# Refining a helical minibinder against a nitrite reductase subunit

The target was the small subunit of nitrite reductase (NADH) from Micrococcales.

Target sequence: MTATLEMGPLAGGLAGAGTAAATHDAGTPAGASWRRICAVADLELAWGEAALVAGQQIALFRVGAAEVFAVANQDPATGAQVMARGILGSRGQRPTIASPLHKEVYDLESGTCFTSPELALATFGTRLVDGFVEVVL

Starting binder: DIRILREVIMLLQEAIEKGDKEELEKIMEKYMKKYENDPKMQAKLKELFKDFIDAFEFLEENR

Predicted structure:
């Protein structure tokens, strides 16, 4: 049927962050929070997985034993929700993801498109806690 | 195997670029048959093909 992982929000706060400037983007939700998605062991190297998190489709890519990137699943060039099927690569030390539909290549850390400067892929912070992948949204 | 899946993705990408649904379906039939005795590959191919069919339909609707 689908390779999409659907994860509900999980409790998980960012401890010790009380010195940050006030978040002023009013409305609901009040701010970004860490959300537990899946175990790192559930991700295969180089094979993307889609997850639905708080209404947002996210593509997760495991590029190393403890290295996971999270980006929007929506292909910026077409709007199709398919980036999890993209092709992982690298440009020097920079991990990249190529769109499966139009071969546009994005920096997995910054979302910058190497091939079409007007395009950008949304990226999300990630961390590993107790063997689980968490994403800040 | 990721090498095989990358090969299939590149073939599907080309078919979608041409708007050639018949070629898309032919690729899918070929690889499902080729790996019919490999349950892990079958599962990944089914996931892959579902996503590409959905993407093809999305693109047709937004032309």
């Amino acid at each position: 049927m689908t390779a999409t992982l659907e994860m509900g929000p999980l409790a998980g706060g960012l401890a010790g962050a009380g010195t940050a400037a006030a978040t002023h983007d009013a409305g609901t939700p009040a701010g970004a929070s860490w959300r537990r998605i899946c175990a790192v062991a559930d991700l295969e190297l180089a094979w993307g997985e889609a997850a639905l998190v708080a209404g947002q489709q996210i593509a997760l890519f495991r590029v190393g034993a403890a290295e996971v990137f999270a980006v929007a699943n929506q292909d910026p060039a077409t709007g199709a929700q398919v980036m999890a099927r993209g092709i992982l690569g690298s440009r020097g030390q920079r991990p990249t993801i190529a769109s499966p539909l139009h071969k546009e290549v994005y920096d997995l850390e910054s979302g910058t498109c190497f091939t079409s400067p007007e395009l950008a892929l949304a990226t999300f912070g990630t961390r590993l806690v107790d063997g689980f992948v968490e994403v800040v949204l | 195997d990721i090498r095989i899946l990358r090969e299939v993705i590149m073939l599907l990408q080309e078919a979608i670029e041409k708007g050639d649904k018949e070629e898309l379906e032919k690729i899918m039939e070929k690889y499902m048959k080729k790996y019919e005795n490999d349950p892990k590959m079958q599962a990944k191919l089914k996931e892959l093909f579902k996503d590409f069919i959905d993407a093809f339909e999305f693109l047709e609707e937004n032309r």

All structures and binding effects described here were computed, and none has been tested by experiment.

The starting design met the target through helices 1 and 3. On helix 1, Ile2 and Leu5 lay against target Trp47, while Arg6 and Ile9 covered target Ile87. Binder Gln13 hydrogen-bonded to the backbone of target Ser99 and Pro100, and binder Ile16 touched Leu101 in the same target loop.

On helix 3, Lys44 formed a salt bridge with target Glu44, and Asp51 formed one with target Arg85. Binder Leu48 and Phe52 also leaned on that arginine. Farther along, binder Ala55 met target Leu101, and binder Phe58 and Leu59 rested on the target loop from Thr78 to Ala80.

## 1. K44Q and L59F

K44Q with L59F was predicted to make the binder far less potent than the starting design. The variant could not be placed reliably, so its contacts were unknown. Glutamine lacks the charge that had paired with target Glu44, and phenylalanine may have crowded target Thr78, but either change could have been responsible. Neither was kept.

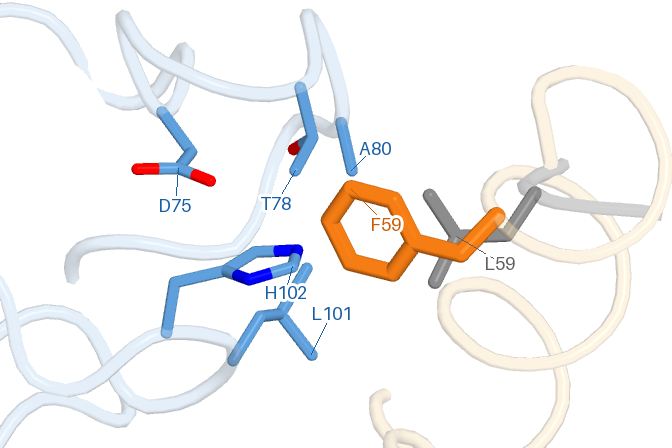
L59F, overlaid on the earlier pose, with the old side chain in gray, the new one in orange and target residues including Thr78, Ala80 and Leu101 in blue. Throughout, dashed lines are the polar contacts of just the one model drawn; some don't hold up in repeat predictions, and the text doesn't count them.

## 2. F58H and L59I

F58H with L59I seemed not to matter for predicted binding. Like phenylalanine, binder His58 lay over target Gly79 and Ala80, and it added a hydrogen bond to the backbone of target Thr78. Binder Ile59 retained leucine's contact with that threonine, while binder Gln13 gained a bond to the target's His102 backbone. Extra hydrogen bonds may yield little when they merely replace bonds to water. The starting design stayed.

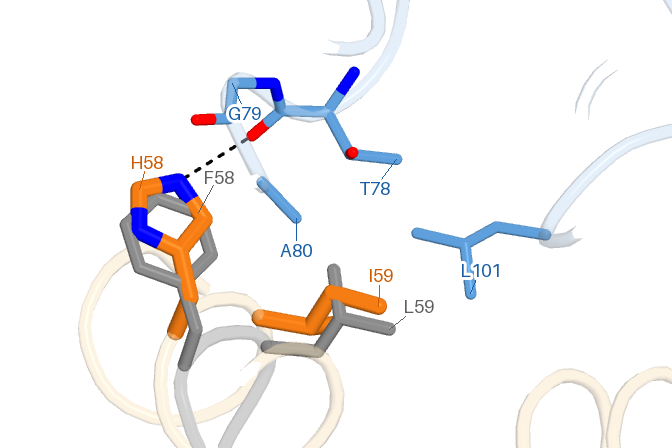
F58H and L59I beside target Thr78, Gly79, Ala80 and Leu101.

## 3. I2V and Q13W

I2V with Q13W appeared to impair modelled binding, and no dependable placement emerged. Binder Ile2 had touched target Ala46 and Trp47, which valine might reach less easily. Tryptophan at binder position 13 might have been too bulky to reproduce glutamine's bonds to the target backbone. Both changes were dropped.

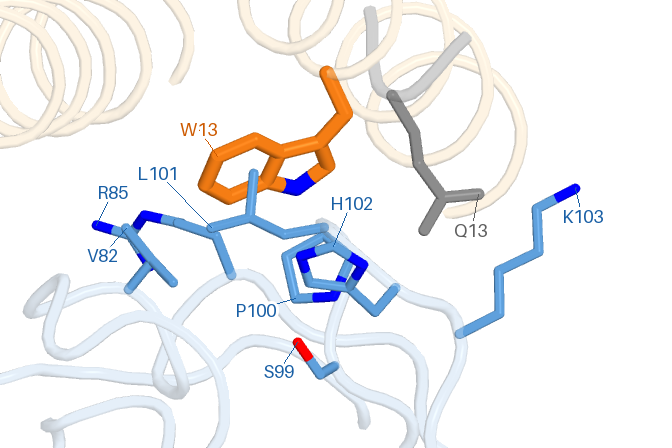
Q13W near target Val82, Arg85 and the loop from Ser99 to Lys103.

## 4. E47Q and F52M

The computed effect of E47Q with F52M was strongly favorable. Binder Glu47 had only grazed target Trp47, whereas Gln47 hydrogen-bonded to target Trp47 and Glu49 and settled against Trp47 and Arg85. An amide can donate a hydrogen bond to a carboxylate that glutamate would repel, which plausibly helped.

Binder Met52 kept phenylalanine's contact with target Pro100 and traded target Arg85 for Leu101. Elsewhere, binder Arg6 bonded to the backbone of target Leu88, binder Ile9 reached target Pro100, and binder Ala55 met target Val82. The gain belonged to the pair of changes, and this variant became the best design so far.

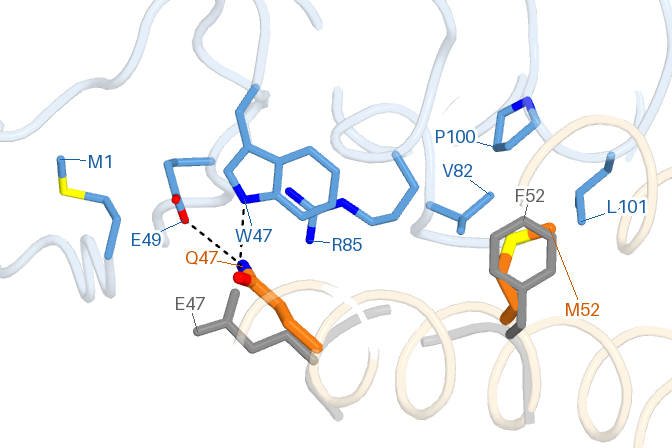
E47Q and F52M among target Trp47, Glu49, Arg85, Pro100 and Leu101.

## 5. L5R and I9V

With L5R and I9V installed, the binder was expected to be far inferior to the best design so far. Binder Arg5 still touched target Trp47 and bonded to the target backbone from Ala84 to Gly86, but it brought positive charge close to target Arg85. Binder Val9 kept isoleucine's partners. Meanwhile, binder Gln47 lost its hold on target Trp47, and binder Arg6 lost its backbone bond. Repulsion and disturbed neighbors may have outweighed the new bonds, and the variant was discarded.

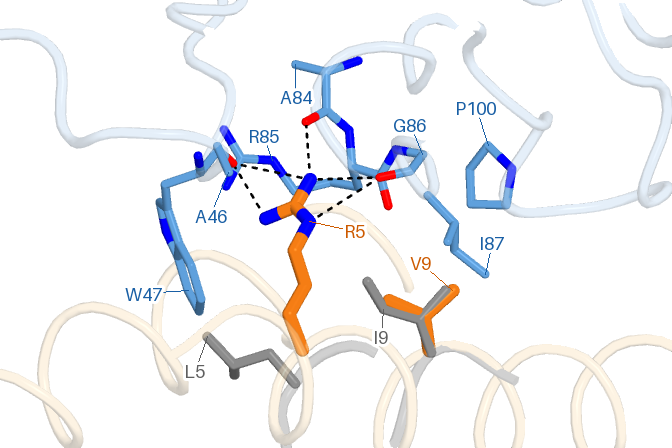
L5R and I9V near target Trp47, Arg85, Ile87 and Pro100.

## 6. R6V and E17D

R6V with E17D was predicted to leave the binder much less potent, with no trustworthy bound arrangement. Binder Arg6 had covered target Ile87 and bonded to the Leu88 backbone, a bond valine's side chain cannot make. Binder Glu17 had only skimmed target Leu101 to Lys103. That made position 6 the likelier cause, though it was not tested alone. Neither change was retained.

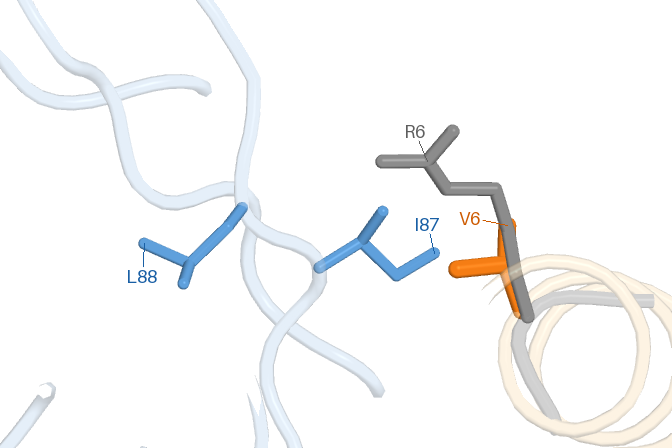
R6V, overlaid on the earlier pose, beside target Ile87 and Leu88.

## 7. K44Q and Q47R

K44Q with Q47R seemed to hurt predicted binding badly. Binder Gln44 gave up the salt bridge to target Glu44, although binder Lys40 formed one instead. Binder Arg47 paired with target Glu49, but lost glutamine's contacts with target Trp47 and approached the positive target Arg85. A site flanked by opposite charges may suit a neutral side chain better. The best design so far was unchanged.

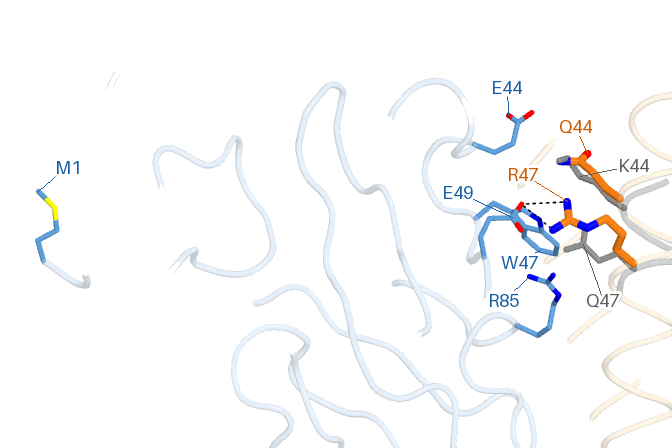
Q47R and K44Q near target Glu44, Trp47, Glu49 and Arg85.

## 8. D51E and F58Y

D51E with F58Y appeared to weaken modelled binding. Binder Glu51 preserved the salt bridge to target Arg85, and binder Tyr58 still covered target Gly79 and Ala80. However, binder Gln47 lost its bond to target Glu49 and its contact with Arg85. The longer acid may have disturbed this shared network, a reason to inspect neighbors even after conservative changes. The pair was set aside.

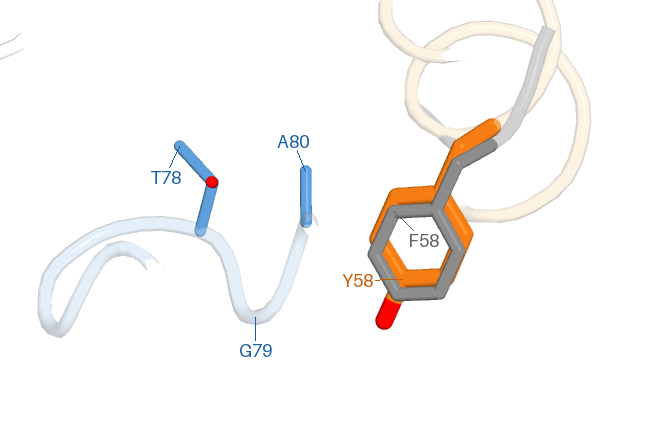
F58Y beside target Thr78, Gly79 and Ala80.

## 9. R6Y and Q13R

The predicted effect of R6Y with Q13R was favorable. Binder Tyr6 kept arginine's contact with target Ile87 and its bond to the Leu88 backbone, while adding packing against Leu88 and a bond to the target's Ala46 backbone. A broad ring tipped with a hydroxyl plausibly suited this mix of nonpolar surface and exposed backbone.

Binder Arg13 retained glutamine's bonds to the backbone of target Ser99 and His102, though not its bond to Lys103. Binder Ile2 and Met10 also picked up contacts with target Trp47 and Ile87, respectively. The separate contributions were unknown, and both changes were carried into the new best design so far.

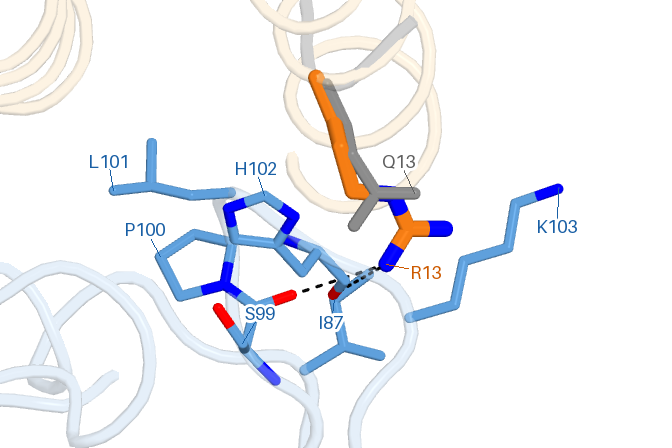
Q13R near target Ile87 and the loop from Ser99 to Lys103.

## 10. K44H and F58H

With K44H and F58H in place, the binder was expected to be much poorer, and its position on the target was uncertain. Histidine is shorter than lysine and mostly uncharged, so it probably could not sustain the salt bridge to target Glu44. F58H had been tolerated in variant 2, albeit in another background, which cast more suspicion on K44H. Neither was adopted.

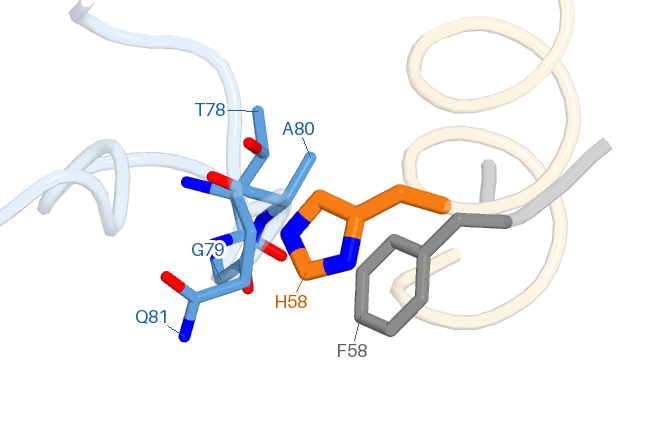
F58H, overlaid on the earlier pose, beside target Thr78 to Gln81.

## 11. L5F and Q47N

L5F with Q47N was predicted to render the binder far less potent. Binder Phe5 touched target Trp47 as leucine had. Binder Asn47, however, lost the bonds to target Trp47 and Glu49 and scarcely reached Arg85. The same amide on a side chain one carbon shorter apparently fell short, though a cost from phenylalanine could not be excluded. Both were dropped.

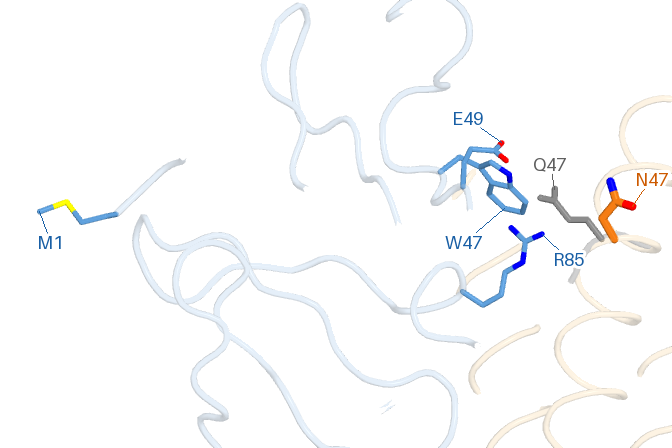
Q47N near target Trp47, Glu49 and Arg85.

## 12. Q42M and L59I

Q42M with L59I seemed to make little difference to computed binding. Binder position 42 had no lasting target contact before or after. Binder Ile59 stayed on target Thr78 and also reached Leu101, without evident benefit. As in variant 2, isoleucine was tolerated but not carried forward.

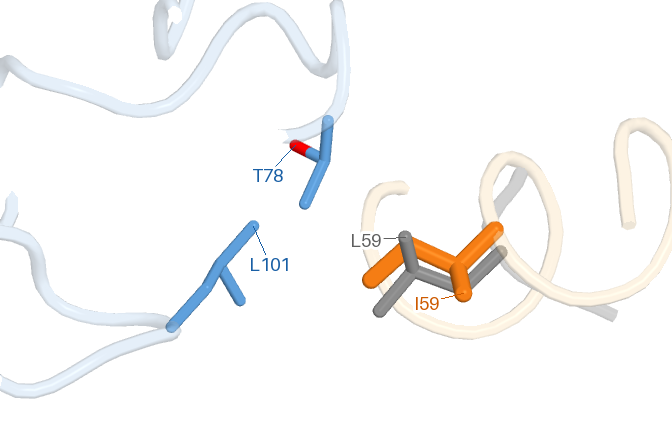
L59I beside target Thr78 and Leu101.

## 13. I2L and Q42M

I2L with Q42M appeared to have no appreciable effect on modelled binding. Binder Leu2 held on to target Ala46 but let go of Trp47, while binder Met42 again found no stable partner. The lost contact thus seemed dispensable. The best design so far remained in place.

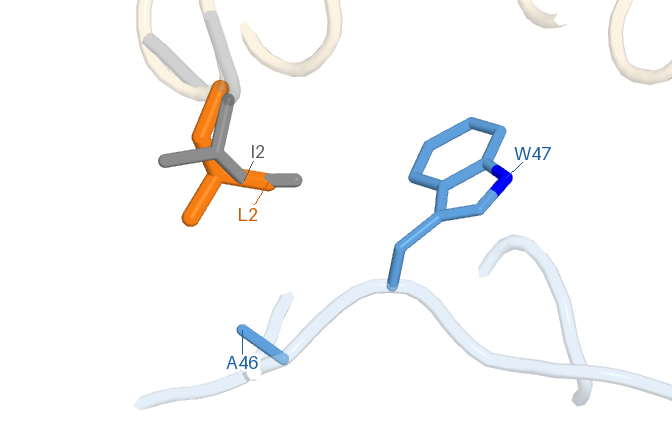
I2L beside target Ala46 and Trp47.

## 14. V8I and M10E

The predicted effect of V8I with M10E was neutral. Neither valine nor isoleucine at binder position 8 engaged the target consistently. Binder Glu10 touched target Ile87 as methionine had, perhaps using its nonpolar stem while its charge stayed in water. Neither change was kept.

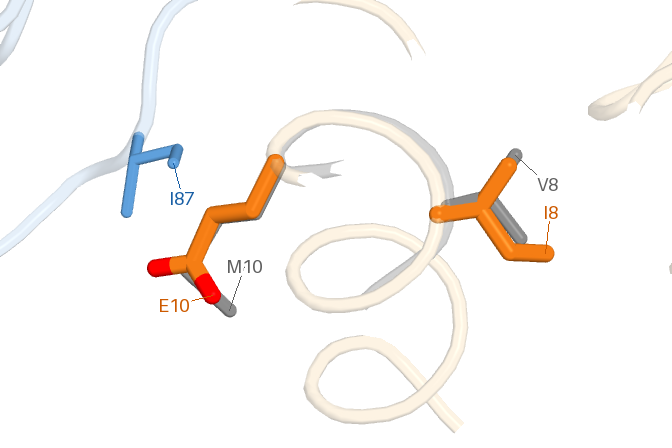
M10E and V8I with target Ile87.

## 15. Q47Y and A55V

With Q47Y and A55V installed, the variant was expected to bind far more weakly. Binder Tyr47 made no persistent target contact, forfeiting glutamine's hydrogen bonds. Binder Val55 added target Ala80 to alanine's partners, Val82 and Leu101, but binder Met52 came away from target Pro100. The ring may not have fitted glutamine's site, and valine may have nudged the helix. The variant was discarded.

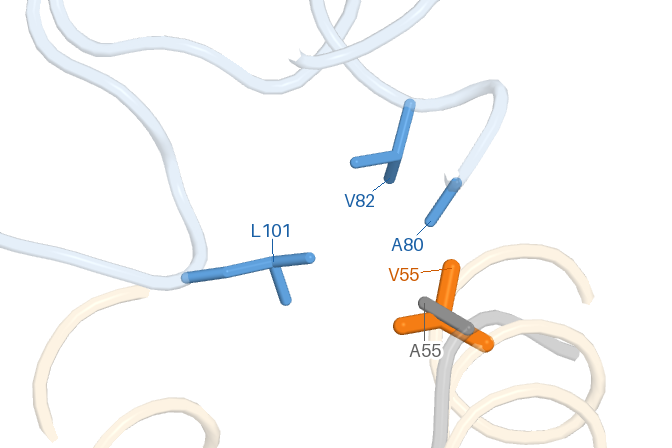
A55V among target Ala80, Val82 and Leu101.

## 16. Q47N and A55W

Q47N with A55W was predicted to reduce potency sharply, and no reliable complex emerged. Asparagine had already failed to reach glutamine's partners in variant 11. Tryptophan may also have overfilled the space where binder Ala55 met target Val82 and Leu101, but there were no contacts to confirm this. Neither change was retained.

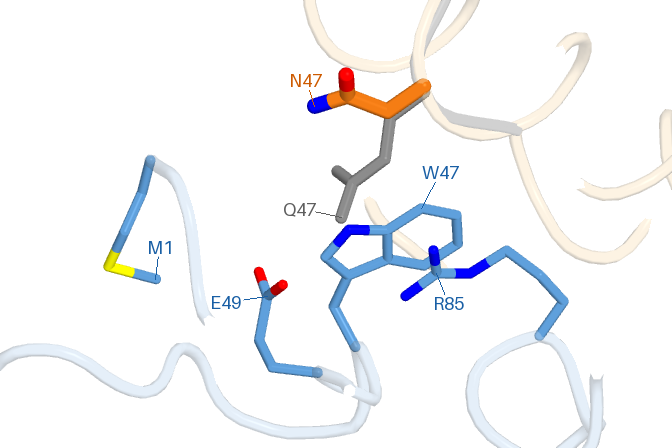
Q47N, overlaid on the earlier pose, near target Trp47, Glu49 and Arg85.

## The final design

The best design overall was variant 9, carrying R6Y, Q13R, E47Q and F52M. It was predicted to bind far better than the start, with a confidently modelled interface.

Final sequence: DIRILYEVIMLLREAIEKGDKEELEKIMEKYMKKYENDPKMQAKLKQLFKDMIDAFEFLEENR

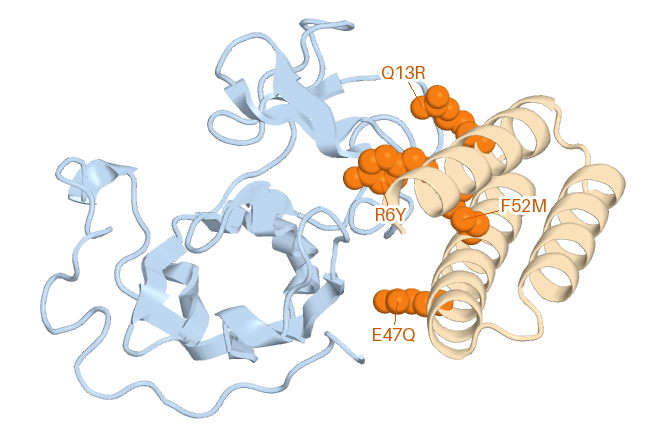
The final complex, with the target in pale blue, the binder in pale orange and the side chains from R6Y, Q13R, E47Q and F52M as orange spheres.

## What this target wants from a binder

On helix 3, the predictions favored glutamine at binder position 47, neutral and long enough to bond with target Trp47 and Glu49 beside Arg85. It arrived together with a flexible Met52 against target Pro100. Every variant that replaced binder Gln47, the positive Lys44 or the small Ala55 fared far worse, although each also carried a second change. Binder Leu48 and the acidic Asp51 completed the surroundings of target Arg85.

On helix 1, the predictions favored side chains that both cover the surface and bond to the target backbone: Tyr6 at the target's Ile87–Leu88 strand, together with Arg13 at its Ser99–His102 loop. Nonpolar binder Leu5, Ile9 and Ile16 supplied the packing around them. Binder positions 2, 8, 10, 42, 58 and 59 accepted some changes without gain.

The predictions argued against positive charge near target Arg85 and against shortening or bulking up side chains in ways that sacrifice their hydrogen bonds. They favored new contacts only when the network around binder Gln47 was intact.